The target is LYR motif-containing protein 2 from Embryophyta.

Target sequence: MDLQGFLLRARVLKLYRQALRAARKAPHDSRAELKQVIRQEMETNRDCKDRQKIRFLISEGTERLKGLTEMLGMQGHC

Starting nanobody, numbered sequentially rather than by an antibody scheme: QVQLQESGGGLVQAGGSLRLSCAASGRSGGVLIMGWYRQAPGKERELVATIDLVGNANYADSVRGRFTIARDNAKNTVYLQMNSLNPEDTAVYYCNADVFRLFSGGPDDYWGQGTQVTVSS

Predicted starting complex, target first:
């Protein structure tokens, strides 16, 4: 794995950890299900090696996580 | 992979009330926003109400103050309490659910088959 591949993987793992952190802020009855969805999405894409697709997934995932955090009241983080 | 089943529609006289329910099943975890849309004959489908995961609701102006949307996250079910119904509320009511997707493609939302609400004068 070259340096670009390593850095992309690190960005994916960071995004995944941030999504799980956001899920802990969800209402009590929804936390476990939301965490499970996030984990399943990571499992589904864990073996992707296409760097262009990985960059696209990071870009979309970042926007989708921003939407989730805003809904959960995690705004103001910068 | 998410199935939505509406219920509670029917015939009611003007001024009456109905309560619609919509249950999400299948892989229903991660539903962020649930809502109701309606389509009257000869008209385009229009938004009625939405409610997000934390309970913030939005309503169309035509139903504000008469309809109340509520959500039970434990059951993945949304409800629409419709009070003070008038004939202009006659339509097929459709449930919609927006799901959280972090990385995946595919549809972000799912639709039910609809339930008929008919308000007679």
């Amino acid at each position: 794995m070259d340096l670009q591949g390593f850095l992309l993987r690190a960005r994916v793992l960071k995004l995944y950890r941030q999504a799980l952190r956001a899920a802990r802020k969800a209402p009590h009855d929804s936390r476990a299900e939301l965490k499970q969805v996030i984990r399943q999405e990571m499992e589904t894409n864990r073996d992707c090696k296409d760097r262009q697709k990985i960059r696209f997934l990071i870009s979309e995932g970042t926007e989708r996580l921003k939407g989730l955090t805003e809904m959960l009241g995690m705004q103001g983080h910068c | 992979q998410v199935q939505l089943q509406e219920s509670g529609g029917g015939l009611v006289q003007a001024g009456g009330s109905l309560r619609l329910s919509c249950a999400a099943s299948g892989r229903s975890g991660g539903v962020l926003i649930m809502g109701w849309y309606r389509q009257a004959p000869g008209k385009e489908r229009e938004l009625v109400a939405t409610i997000d995961l934390v309970g913030n609701a939005n309503y169309a102006d035509s139903v504000r103050g008469r309809f109340t949307i509520a959500r039970d996250n434990a059951k993945n079910t949304v409800y629409l309490q419709m009070n003070s119904l008038n004939p202009e509320d006659t339509a097929v009511y459709y449930c919609n659910a927006d799901v959280f997707r972090l990385f995946s493609g595919g549809p972000d939302d799912y639709w039910g088959q609809g339930t008929q609400v008919t308000v007679s004068s």

All structures and effects described here are computed, not measured by experiment.

L102N, in CDR3, ranks far lower than the starting design. The binder's Leu102 packs against target Ala19 and Gly61, and its backbone hydrogen-bonds to Glu41 and Gly61. Asparagine yields no reliable pose, perhaps because a polar amide is costly to bury here.

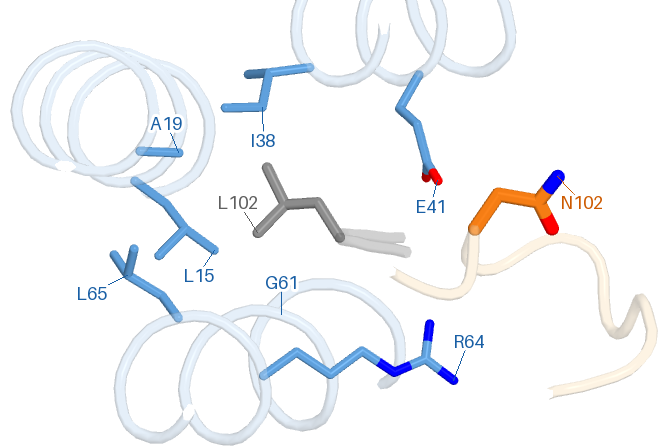
L102N overlaid on the earlier pose near target Ala19, Glu41 and Gly61, with the old side chain gray, the new one orange and target residues blue. Throughout, dashed lines are the polar contacts of just the one model drawn; only those that persist from model to model count as bonds in the text.

G105T is predicted to be beneficial and becomes the best design so far. The binder's Gly105 has no consistent contact, while threonine grazes target Phe56, and the backbone bond from binder Leu102 to target Gly61 disappears. So light a touch hardly explains the gain, though threonine may also stiffen CDR3.

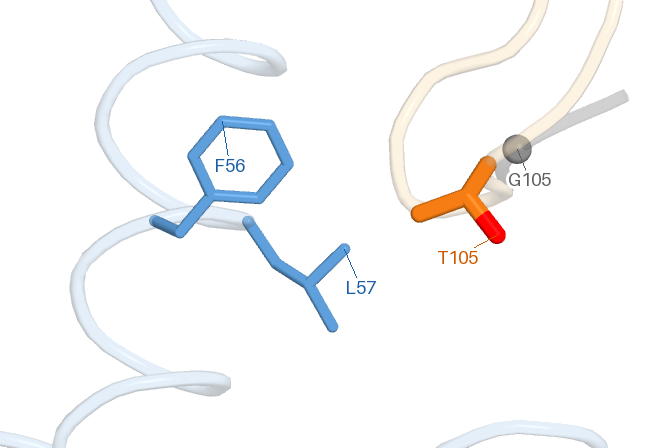
G105T with target Phe56 and Leu57.

S28T, in CDR1, underperforms in silico and is dropped. The binder's Ser28 makes no stable contact, threonine only brushes target Glu33, and binder Leu53 gains packing on target Ser30. These contacts do not account for the decline.

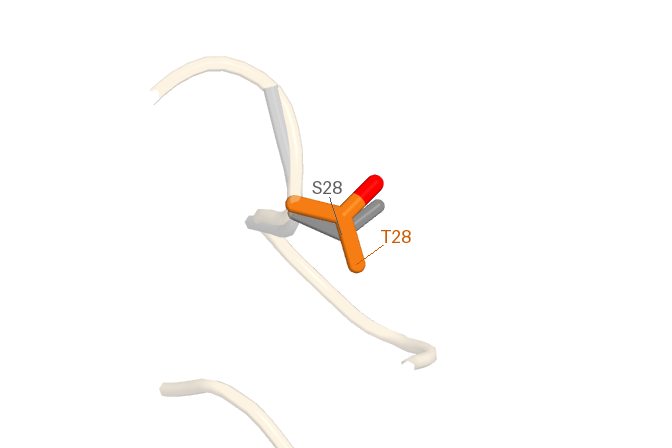
S28T, with no target residue near enough to draw.

F100I is predicted to bind much worse. The binder's Phe100 spans target Leu34, Ile38, Arg64, Leu65 and Leu68, whereas isoleucine reaches only Leu34 and Ile38. Binder Leu102 also leaves target Ala19 and Gly61. The broad ring seems to bridge helical surfaces that a shorter, branched side chain cannot.

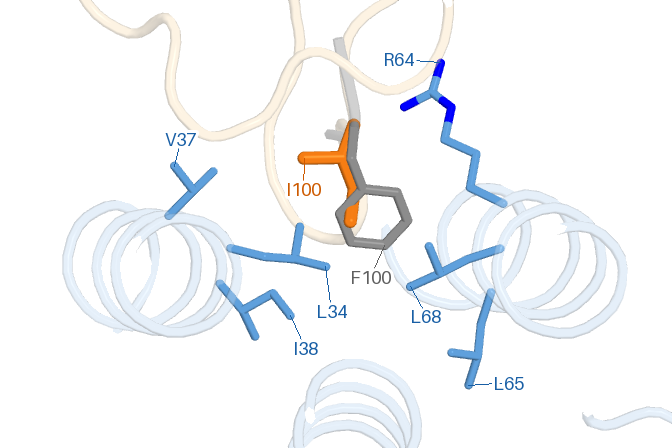
F100I with target Leu34, Ile38, Arg64, Leu65 and Leu68.

L102I outperforms the best design so far in silico and is carried forward. Isoleucine keeps leucine's packing on target Ala19 and Gly61 and its backbone bond to Glu41, and adds packing on Leu15, Ile38 and Glu41. Next door, binder Phe103 trades target Leu57 for Tyr16 and a backbone bond to Asn45. Taken with the asparagine result, this suggests a hydrophobic pocket that isoleucine's branching fits more closely.

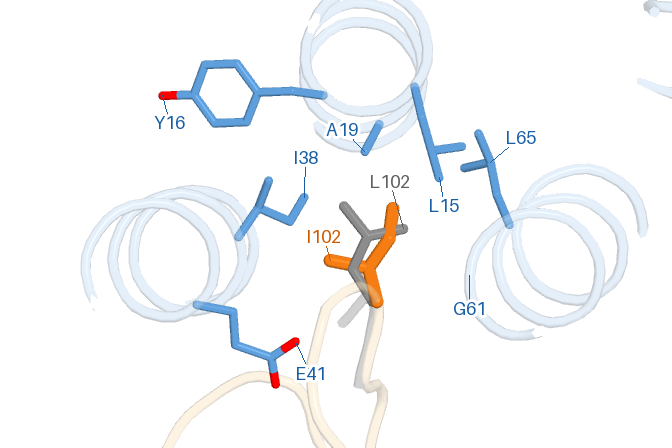
L102I with target Leu15, Ala19, Ile38, Glu41 and Gly61.

F103K is predicted to be strongly deleterious. The binder's Phe103 packs against target Val12, Leu15, Tyr16, Glu41 and Met42. Lysine hydrogen-bonds to Glu41 and Asn45 but packs only on Leu57, and binder Ile102 loses target Ile38. A thin, charged chain is probably a poor filler for this largely nonpolar site.

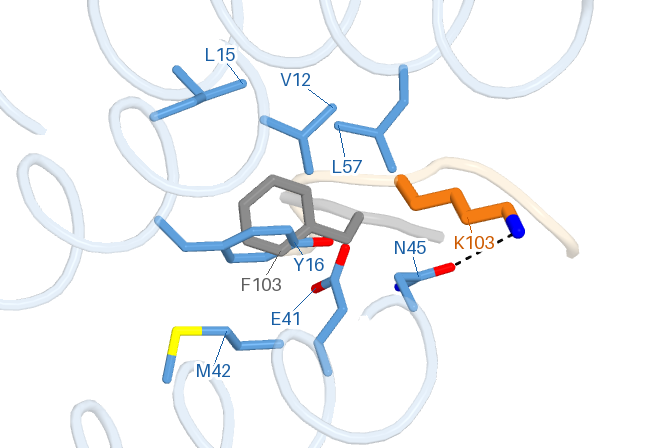
F103K with target Val12, Leu15, Tyr16, Asn45 and Leu57.

F103S also ranks far lower. Serine makes backbone hydrogen bonds to target Glu41 and Arg64 but retains none of the ring's packing. Since this replacement is uncharged, lost hydrophobic bulk is the likelier problem common to both variants.

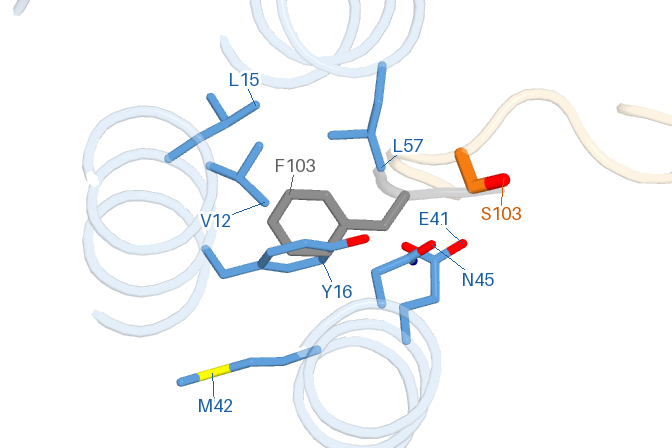
F103S with target Val12, Leu15, Tyr16, Glu41 and Met42.

F103L ranks lower, though less severely. Leucine keeps target Val12 and Tyr16 and adds Leu57 and Ile58, but gives up packing on Leu15, Glu41 and Met42. Binder Arg101 also ends up near the like-charged target Arg64. Hydrophobicity appears to recover part of what the ring provides, and Phe103 stays.

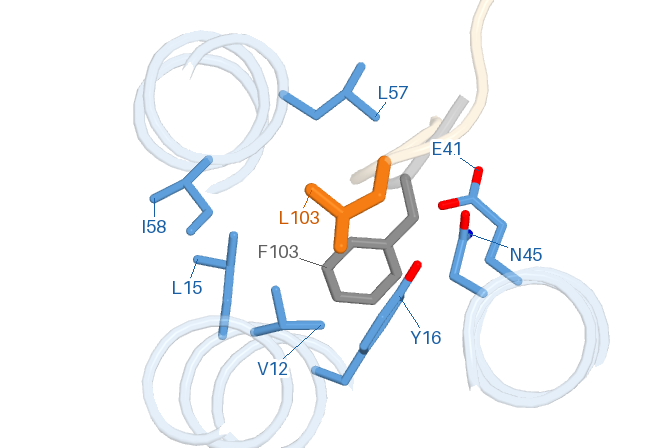
F103L with target Val12, Leu15, Tyr16, Leu57 and Ile58.

R27F+L32M+D108S is predicted to bind worse. The binder's Arg27 hydrogen bond to target Gln40 vanishes, as does the salt bridge from binder Asp108 to target Arg64. Methionine at 32 adds target Leu68 to the existing Met71 contact. Meanwhile, binder Arg101 gains a salt bridge to target Glu41 as Ser104 loses hold of it. The polar losses may outweigh the gains, but this variant cannot separate the replacements.

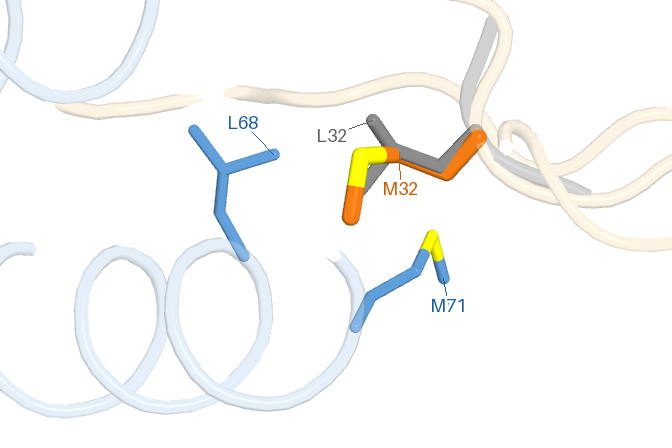
L32M with target Leu68 and Met71.

T105I is predicted to be neutral, so threonine is kept. The binder's Thr105 by now packs on target Phe56, and isoleucine extends that contact to Leu57. The extra hydrophobic surface brings no evident benefit.

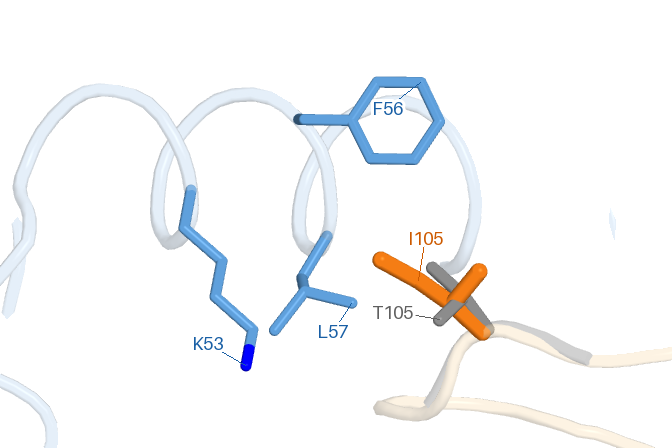
T105I with target Lys53, Phe56 and Leu57.

G29I underperforms by a wide margin in silico. The binder's Gly29 lies lightly against target Glu33 and Val37, while isoleucine makes no lasting contact and the pose moves. Binder Val31 takes over those two residues, Leu32 and Ile33 lose target Met71, and Leu53 loses target Pro27. There may be too little room for a bulky side chain.

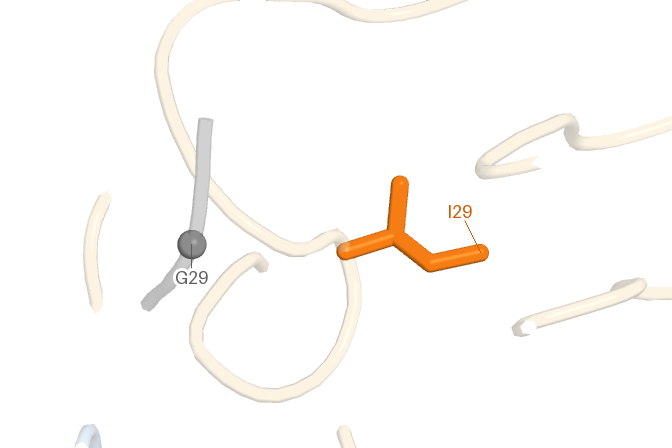
G29I with the old binder overlaid on the new pose and no target residue near enough to draw.

R27F alone ranks far lower. Phenylalanine cannot reproduce the arginine's hydrogen bond to target Gln40 and finds no other partner. In CDR3, packing on target Val12, Ile38 and Leu65 is lost as well. The bond may help position the binder, and this replacement plausibly contributed to the earlier triple variant's decline.

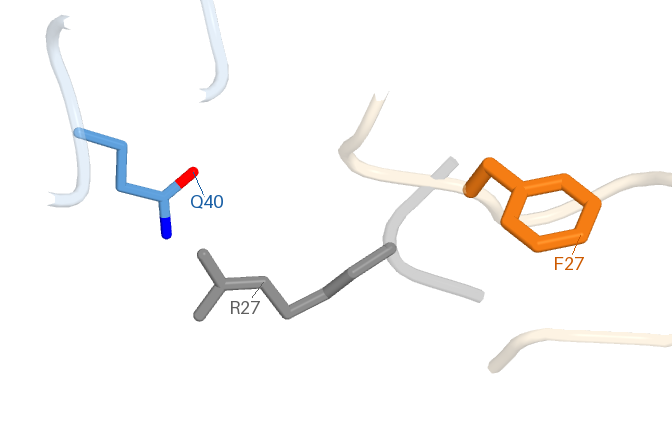
R27F with target Gln40.

G29S+G30A+D108Y is predicted to bind better and becomes the best design so far. The binder's Ser29 skims target Glu33 and Val37 as glycine did, while Ala30 turns a faint contact into packing on target Glu33 and Leu34. Binder Tyr108 packs against target Arg64 in place of the salt bridge, and Ser28 gains a hydrogen bond to target Gln40. Small side chains may settle CDR1 against the helix, and aromatic rings often pair well with arginine, but no single replacement can be credited.

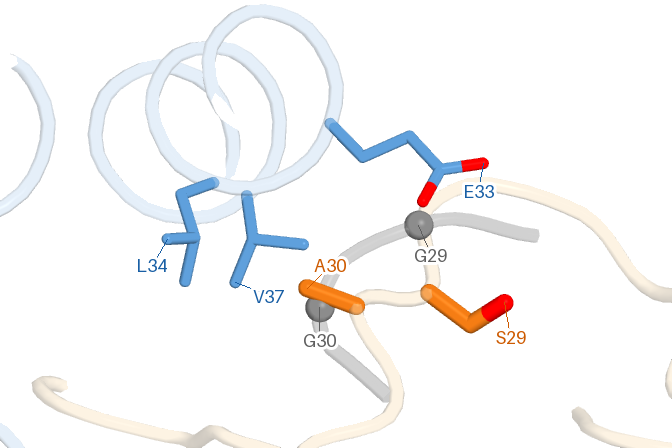
G30A and G29S with target Glu33, Leu34 and Val37.

L53Y, in CDR2, is predicted to be strongly deleterious. The binder's Leu53 packs on target Pro27 and Ser30. Tyrosine packs on Ser30 and Leu34 and hydrogen-bonds to the Ser30 backbone, but leaves Pro27. Hydrogen bonds from binder Asn76 to target Glu33 and from binder Ser104 to target Glu41 also disappear, so accommodating the ring may disturb distant contacts.

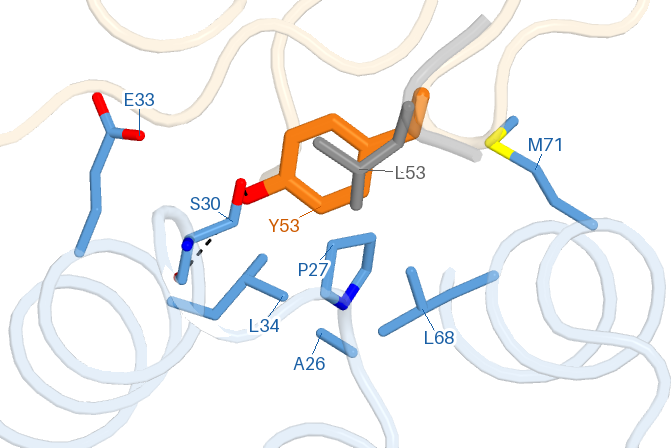
L53Y with target Pro27, Ser30 and Leu34.

L53H ranks far lower too. No dependable pose emerges, so its contacts cannot be read. Both replacements are polar rings, which suggests that the surface by target Pro27 suits an aliphatic side chain.

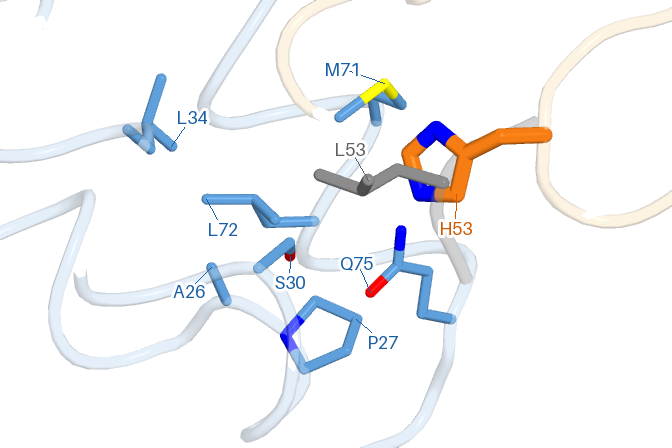
L53H with target Ala26, Pro27, Ser30 and Leu34.

S29I is predicted to bind much worse. The binder's Ser29 just touches target Glu33 and Val37, and with isoleucine the complex cannot be modelled with confidence. As with G29I, the likely cause is bulk where only a small residue fits.

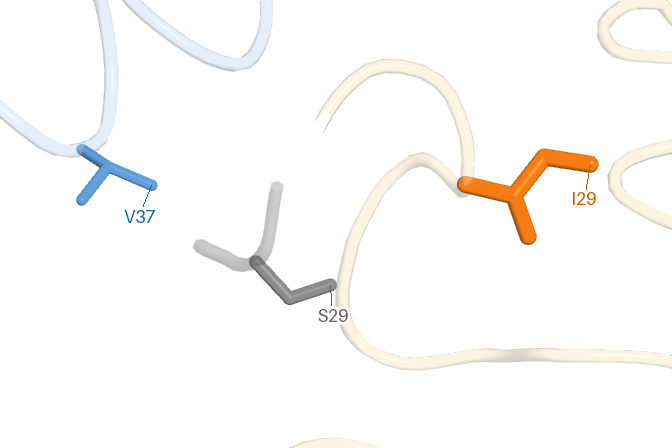
S29I overlaid on the earlier pose, with target Val37.

S104R underperforms heavily in silico. The binder's Ser104 hydrogen-bonds to target Glu41 through both backbone and side chain. Arginine forms no salt bridge there, making only a backbone bond to target Glu60, while binder Ile102 loses target Leu15 and Thr105 loses target Phe56. Serine's short reach seems to matter more than an opposite charge.

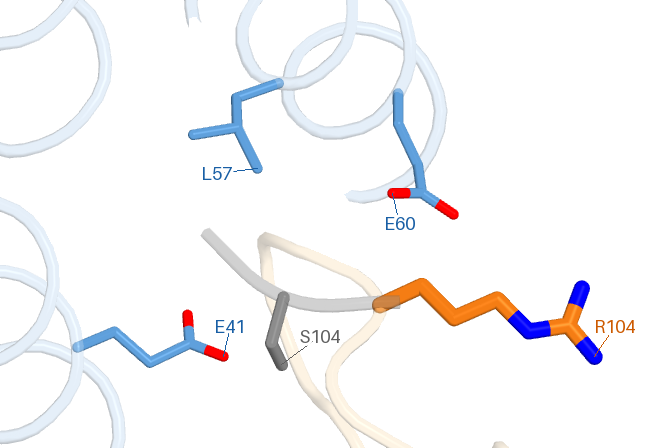
S104R with target Glu41, Leu57 and Glu60.

The best design overall carries G29S+G30A+L102I+T105's parent replacement G105T+D108Y. It ranks far higher than the start, and its interface is predicted with confidence.

Final sequence: QVQLQESGGGLVQAGGSLRLSCAASGRSSAVLIMGWYRQAPGKERELVATIDLVGNANYADSVRGRFTIARDNAKNTVYLQMNSLNPEDTAVYYCNADVFRIFSTGPYDYWGQGTQVTVSS

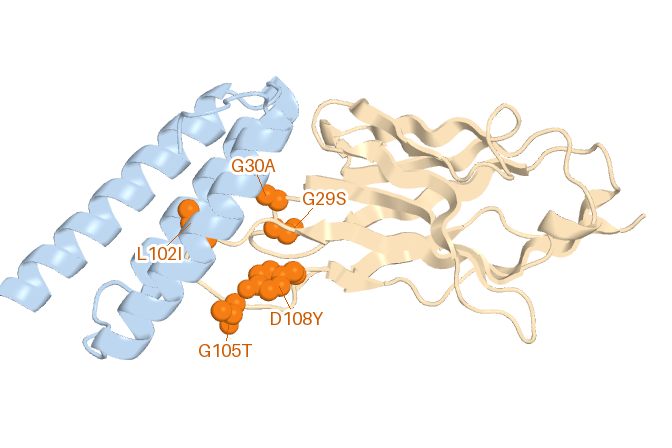
The final complex, with the target pale blue, the binder pale orange and side chains that differ from the start as orange spheres.

The predictions favor a hydrophobic CDR3 core set among the target's helices. Binder Phe100 covers target Leu34, Ile38, Arg64 and Leu68, Ile102 fits against Leu15, Ile38 and Gly61, and Phe103 lies on Leu15, Tyr16 and Met42. Target Glu41 holds the backbone of binder residues 102 to 104 and the Ser104 hydroxyl. Threonine or isoleucine serves at 105, beside target Phe56.

Around this core, they favor the combination of small residues at binder positions 29 and 30 with Tyr108 against target Arg64. They also favor keeping binder Arg27 and Ser28, in the loop that bonds to target Gln40, and Leu53 against target Pro27. Binder Leu32, Ile33 and Asp52 pack on target Met71, though none was varied alone. They disfavor polar replacements at 102 and 103, loss of the ring at 100 or 103, bulk at 29, phenylalanine at 27, polar rings at 53 and arginine at 104.